Side-chain edits in a minibinder against a pectinesterase inhibitor domain

The surface covered by the binder is a largely helical face of a pectinesterase inhibitor domain-containing protein from fabids. It is rich in aspartate and glutamate, with small polar residues and a few hydrophobic side chains set among them. The starting design, a minibinder of 73 residues, lays its third helix along this face, while its first helix reaches one end of the site. All structures and binding effects described here are computed, and none has been measured.

Target sequence: MKIFFKLSMLFLFFNYSLSLNHRNPTNYFCKKAAESDPILSYKFCVESLESNPKTQNATLEDLLHISIALTKSNSTTIISSISKLLKQQNLDSYTREALEDCLELYCDAKSELNEAMWDLKKKDYFKANIDVSSAMDSSSTCENGFNEKKGIVSPLSKENYVFFQLTAIVLAFINMLS

Starting binder sequence: MKALKRIARLSRSVEKKFQKASPEEMKKLLVELKEEFEKIVKEDNSEDVKRIARKYFRKLFLLYKQRVRRDKQ

Predicted starting complex, target first:
Amino acid sequence: MKIFFKLSMLFLFFNYSLSLNHRNPTNYFCKKAAESDPILSYKFCVESLESNPKTQNATLEDLLHISIALTKSNSTTIISSISKLLKQQNLDSYTREALEDCLELYCDAKSELNEAMWDLKKKDYFKANIDVSSAMDSSSTCENGFNEKKGIVSPLSKENYVFFQLTAIVLAFINMLS
Amino acid sequence: MKALKRIARLSRSVEKKFQKASPEEMKKLLVELKEEFEKIVKEDNSEDVKRIARKYFRKLFLLYKQRVRRDKQ
Repeated sequence: MKIFFKLSMLFLFFNYSLSLNHRNPTNYFCKKAAESDPILSYKFCVESLESNPKTQNATLEDLLHISIALTKSNSTTIISSISKLLKQQNLDSYTREALEDCLELYCDAKSELNEAMWDLKKKDYFKANIDVSSAMDSSSTCENGFNEKKGIVSPLSKENYVFFQLTAIVLAFINMLS
Repeated sequence: MKALKRIARLSRSVEKKFQKASPEEMKKLLVELKEEFEKIVKEDNSEDVKRIARKYFRKLFLLYKQRVRRDKQ
């Protein structure tokens, strides 16, 4: 009787300990990512990844796959947004040219994220880092095209920020695995 | 791996110089960078090296174009 209760209580405690250690892999890895990169928002990382129910009980490799797929999907949405903005009839010529540059940048970024997916499949973390870093640069280069000229308001500041954060998450996870 | 590291290092160096460069200086830096990239691609003709070299060059060329566009006023 006493030995049986002790074994039962030990088993229950062990299961609670395992649950505590595995309950938030997204929180754990987003915390590590934000600690390694001061420009990366912990809150953004958790909120972005938790929207996918597959992040429950995910490994770091699972989170990396989810984050790069999310980043690619985001680039597709941004490309669509830029295309809609370019259809507006009242664009000044500076803003139009900057938007055309952004369209090219995000199309290239989407292609680079595909290359990174292949690099990661081959466990070539160095090439994956280069491809994702180049994709990240697309967002900052797009935003710079508006911000260089006084009096021009970027129509893509939110989109560029979100894409930058998503690529920063991907890079942090690549670095943890390399 | 060696070629990709060199491309990244050269690109970062040029981008840093762009911060204080005139458009004329930026154009000169781009010409010099293109020549260095052509040497690297000649030594390592892989598709990854060519792809990454083109991407870094296009980004830097776009930064130059943005500077020129800003200065047109």

Each round applies one or more edits to the current lead, initially the starting design, and is judged against that lead.

1. R51Q is predicted to impair binding. In the binder's third helix, Arg51 lies against target Glu115 and forms salt bridges with it and with Asp131. The shorter, neutral glutamine only grazes Glu115, and the binder's Asp48 and Lys59 also lose their salt bridges. Removing a positive charge from this acidic patch probably contributes to the setback, and the starting design remains the current lead.

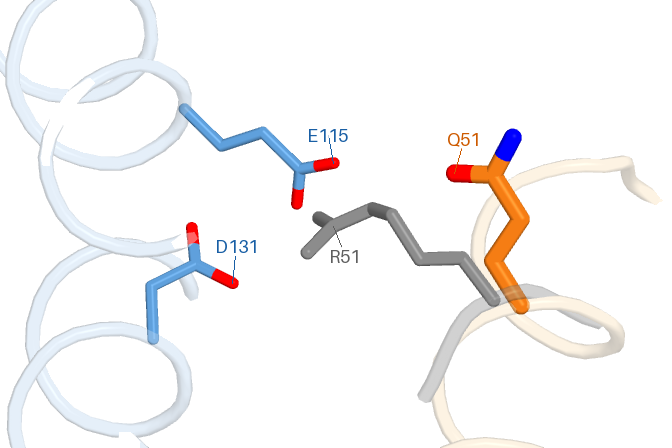
The R51Q edit beside target Glu115 and Asp131, with the old side chain in gray, the new one in orange and target residues in blue. Each close-up shows one of several predicted models, with close polar atoms joined by dashes; some don't hold up in repeat predictions, and the text doesn't count them.

2. D48G+I52R+R69L is strongly disfavored by the calculation, which finds no reliable placement for the variant. All these positions lie in the third helix. In the current lead, Asp48 pairs with target Lys127, Ile52 rests against Ile130, and Arg69 lies along Tyr94 while bridging to Glu97 and Asp101. The edits disturb both ends of the interface at once, so no single one can be blamed, and none is kept.

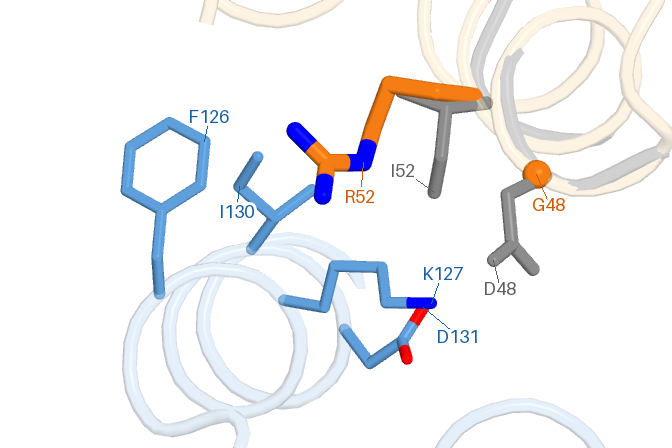
I52R and D48G near target Phe126, Lys127, Ile130 and Asp131, with the variant superimposed on the earlier design's pose.

3. K59M is predicted to improve binding. Binder Lys59, midway along the third helix, forms a salt bridge with target Asp137. Methionine gives up that pairing but fits against Leu105, Asp137 and Thr141, and the binder's Lys55 gains hydrogen bonds to the side chain and backbone of target Ser134. A flexible, nonpolar side chain seems to suit this partly hydrophobic spot better than a charge does. The variant becomes the current lead.

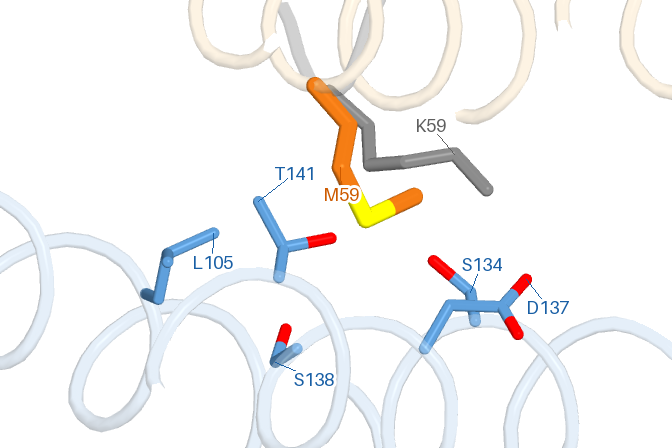
The K59M edit among target Leu105, Ser134, Asp137, Ser138 and Thr141.

4. R12K leaves predicted binding about the same. Arg12, in the binder's first helix, reaches target Asp137 in a salt bridge, whereas lysine finds no consistent partner. The pairing appears to contribute little, as is often true of salt bridges exposed to water. The edit is not carried forward.

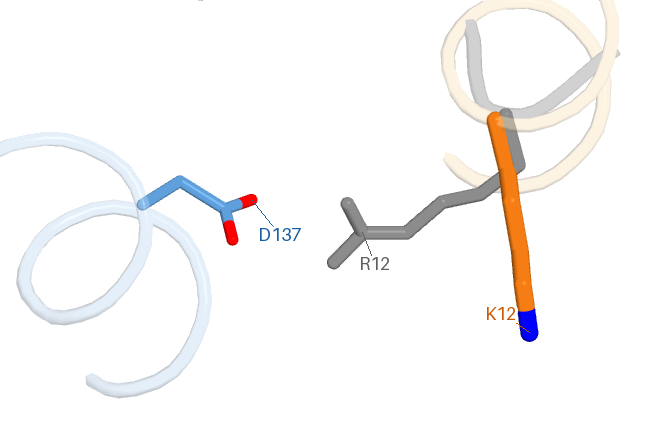
The R12K edit near target Asp137.

5. L62I is strongly favored by the calculation. At this third-helix position of the binder, leucine and isoleucine both lie against target Asp101 and Leu105, so the contacts do not explain the gain. Isoleucine branches closer to the backbone and may fit the space more snugly, but that is conjecture. Ile62 joins Met59 in the current lead.

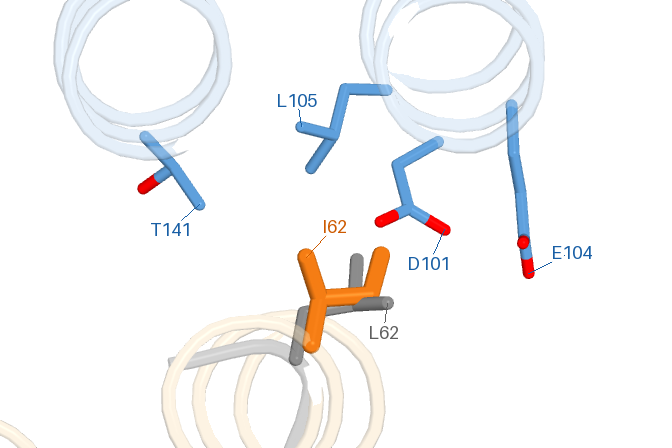
The L62I edit with target Asp101, Glu104, Leu105 and Thr141.

6. M1F+K55I+R69Y is predicted to impair binding severely, and the variant cannot be positioned with confidence. In the current lead, the binder's terminal Met1 touches target Phe126, and Arg69 pairs with Glu97 and Asp101. Lys55 runs past Asp108, forms a salt bridge with Glu112, and hydrogen-bonds to Ser134 and Ser138. Lost charge pairing is a plausible cause, although the edits cannot be separated here. All are discarded.

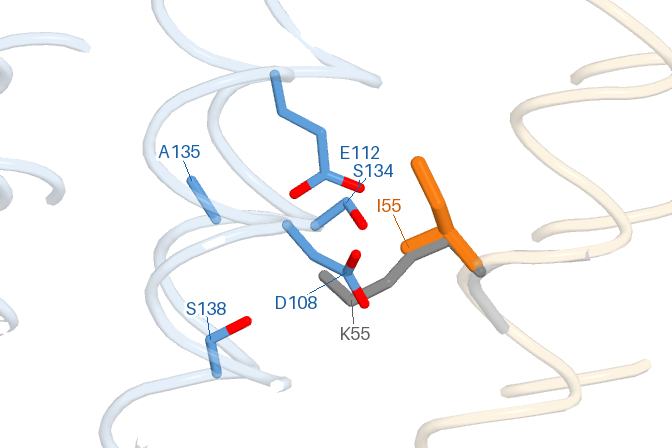
K55I among target Asp108, Glu112, Ser134, Ala135 and Ser138, with the variant laid over the earlier design's pose.

7. K55L, made alone, is heavily disfavored by the calculation and yields no trustworthy model of the complex. Leucine can neither pair with target Glu112 nor donate the side-chain hydrogen bonds that binder Lys55 makes to Ser134 and Ser138. This acidic, hydroxyl-lined site probably needs the lysine's amino group, whose loss could also account for round 6. Lys55 stays.

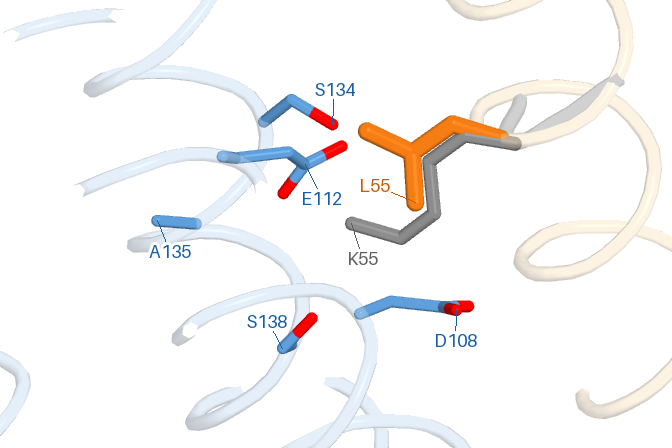
K55L among target Asp108, Glu112, Ser134, Ala135 and Ser138, shown on the earlier design's pose.

8. With I52S, binding is predicted to be impaired. Binder Ile52 makes a hydrophobic contact with target Ile130, which the small serine scarcely reaches. Nearby, the binder's Arg51 loses its salt bridge with Asp131, and its Tyr56 loses contact with Ser134 and Asp137. Enough side chain to cover Ile130 may help seat this stretch of the helix. The current lead keeps Ile52.

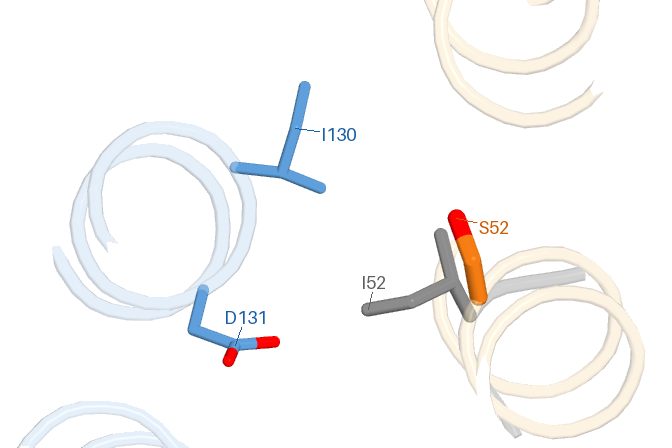
The I52S edit opposite target Ile130 and Asp131.

9. M1R makes no appreciable difference to predicted binding. At the binder's amino terminus, arginine lies against target Phe126 as methionine does. Both have long chains able to rest on an aromatic ring, which may explain the tolerance. Met1 is retained.

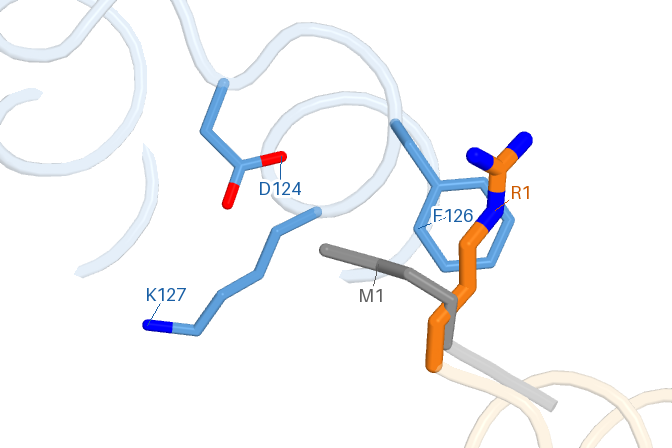
The M1R edit near target Asp124, Phe126 and Lys127.

10. A8S+R69Y+R70Y is predicted to impair binding greatly, leaving the binder without a dependable position. Ala8, in the first helix, only brushes target Ile130 in the current lead. Arg69 pairs with Glu97 and Asp101, and Arg70 with Glu148, and tyrosine cannot reproduce those salt bridges. Every variant that replaces binder Arg69 has now fared very poorly, which suggests that it matters, though each carries other edits too. The current lead is unchanged.

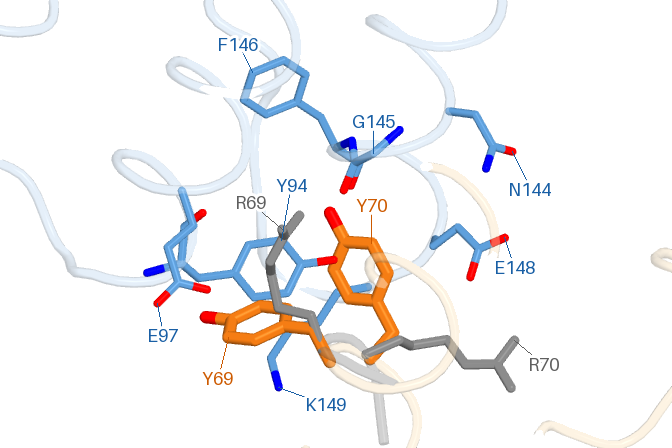
R69Y and R70Y near target Tyr94, Glu97, Glu148 and Lys149, with the variant superimposed on the earlier design's pose.

11. I62H is disfavored by the calculation by a wide margin. Binder Ile62 sits against target Asp101 and Leu105, while histidine keeps Leu105 but meets Glu104 in place of Asp101. The binder's Lys55 also shifts, gaining a salt bridge with Asp131 and losing its contact with Asp108 and its hydrogen bond to the Ser134 backbone. The flat, polar ring probably fits poorly where a compact branched side chain serves well, and the edit is dropped.

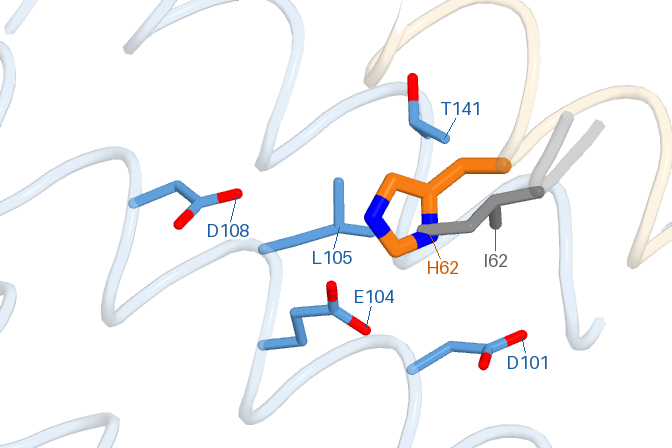
The I62H edit with target Asp101, Glu104, Leu105, Asp108 and Thr141.

12. For K65R, predicted binding is essentially unchanged. Lys65, in the binder's third helix, pairs with target Asp101, and arginine extends this pairing to Glu104. Binder Ile62 gains contact with Glu104, while Met59 loses contact with Leu105. These changes may offset one another, and either basic residue appears adequate. Lys65 remains.

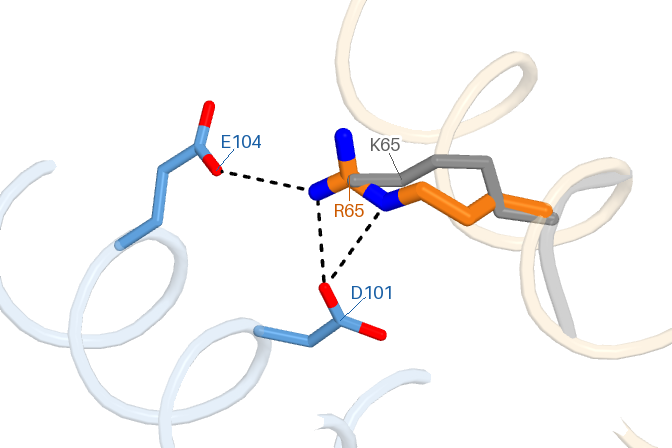
The K65R edit facing target Asp101 and Glu104.

13. R70I is predicted to impair binding. Near the end of the third helix, binder Arg70 lies along target Glu148 and Lys149 and forms a salt bridge with the former. Isoleucine keeps both neighbors and adds Tyr94, and binder Gln73 gains a hydrogen bond to Lys149, but the salt bridge is gone. The added contacts apparently do not compensate for a nonpolar residue at this charged edge, so the edit is not kept.

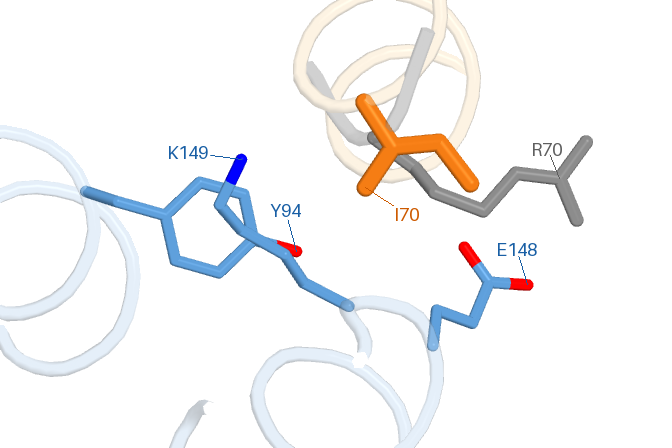
The R70I edit beside target Tyr94, Glu148 and Lys149.

14. K5E+E15R+R58K is favored by the calculation. In the binder's first helix, Glu5 rests against target Phe126, which Lys5 only skims in the current lead, and Arg15 hydrogen-bonds to Thr141, whereas Glu15 has no regular partner. In the third helix, Lys58 preserves the salt bridges of Arg58 with Glu104 and Asp108. Contact with Thr141 also passes from binder Met59 to Ile62. Closer engagement of the first helix is a reasonable explanation, but no edit is tested alone. The whole set enters the current lead.

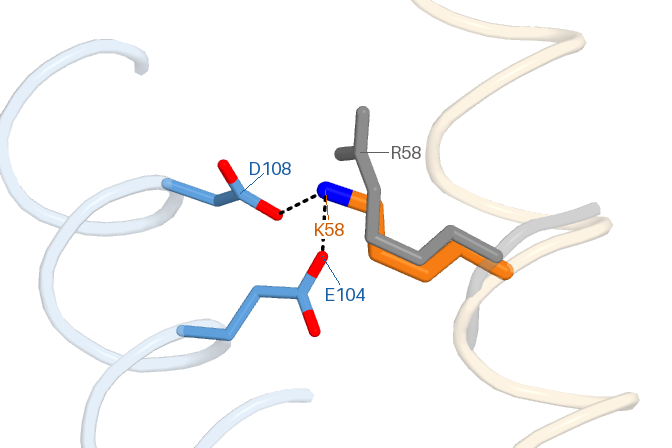
The R58K edit facing target Glu104 and Asp108.

15. I52K+I62T+R67Q has little net effect on predicted binding. Binder Lys52 still covers target Ile130 and adds salt bridges with Glu112, Glu115 and Asp131, although Arg51 loses its own to Asp131. Thr62, branched like isoleucine, keeps Asp101 and Thr141 but no longer reaches Leu105. Gln67 loses the pairing of Arg67 with Glu148, and binder Arg70 trades its salt bridge there for hydrogen bonds to the backbone of Asn144 and Asn147. Gains and losses may cancel, and the current lead stands.

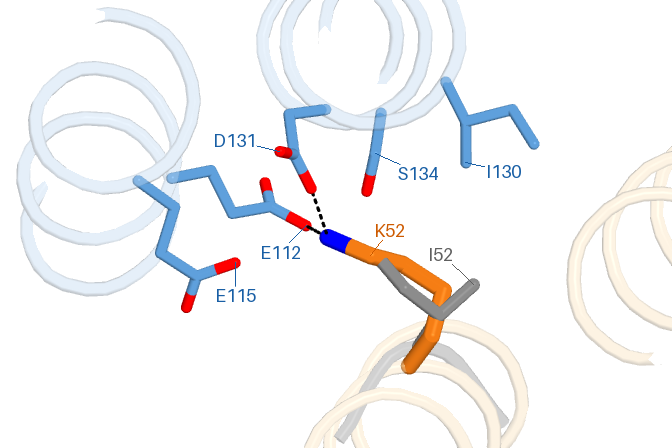
The I52K edit among target Glu112, Glu115, Ile130, Asp131 and Ser134.

16. R51N+Y56S+R70K is neither favored nor disfavored by the calculation. Binder Asn51 gives up the salt bridges with target Glu115 and Asp131, Ser56 loses the tyrosine's contact with Ser134, and Lys70 preserves the pairing with Glu148. The binder's Arg15 gains contacts with Asp137 and Ser140, while its Lys55 gains a hydrogen bond to Ser111 but loses contacts with Asp108, Glu112 and the Ser134 backbone. Set beside round 1, this suggests that the value of Arg51 depends on its surroundings. These edits are not adopted.

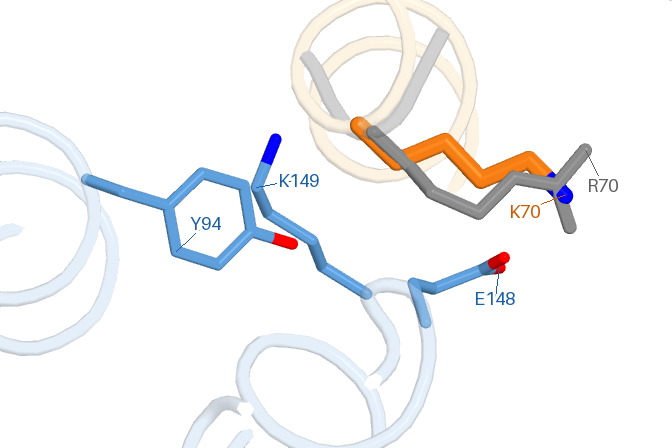
The R70K edit beside target Tyr94, Glu148 and Lys149.

The best design overall is the one from round 14, carrying K5E+E15R+R58K+K59M+L62I. It is predicted to bind far better than the starting design, and its interface is modelled with confidence.

Final binder sequence: MKALERIARLSRSVRKKFQKASPEEMKKLLVELKEEFEKIVKEDNSEDVKRIARKYFKMLFILYKQRVRRDKQ

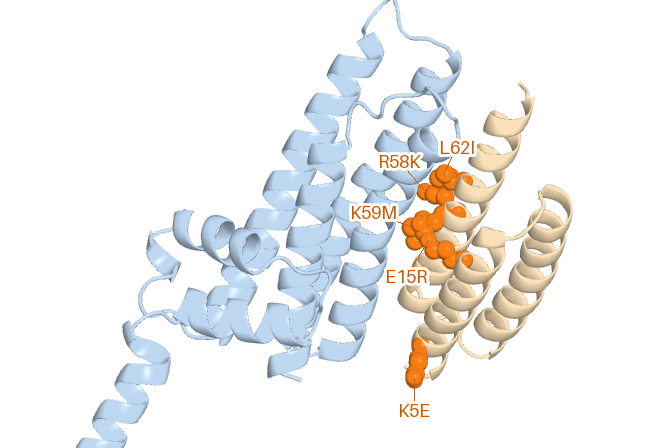
The whole final complex, with the target in pale blue, the binder in pale orange and the side chains that differ from the start as orange spheres.

The predictions favor a binder that meets this acidic face with basic side chains around a small nonpolar center. That center is formed by binder Met59 and Ile62, over target Leu105 and Thr141. Position 59 does better with methionine than lysine, and position 62 with isoleucine than leucine, while histidine there should be avoided. The best-supported polar requirement is binder Lys55, among target Glu112, Ser134 and Ser138, where a hydrophobic replacement is strongly disfavored.

Toward one end of the site, binder position 52 appears to need enough bulk to cover target Ile130, which serine lacks, and Arg51 is a safer choice than glutamine opposite Glu115 and Asp131. Along the rest of the helix, either lysine or arginine appears acceptable at binder positions 58, 65 and 70, facing target Glu104, Asp101 and Glu148 respectively, though the swaps at 58 and 70 are seen only in combination. Arg69 is best retained opposite target Glu97 and Asp101, and Glu5 and Arg15 are worth keeping, with the same caveat. Binder positions 1 and 12 tolerate the replacements tried. Above all, the predictions discourage replacing the basic residues at positions 55 and 70 with hydrophobic ones, even where, as at 70, the replacement touches more of the target.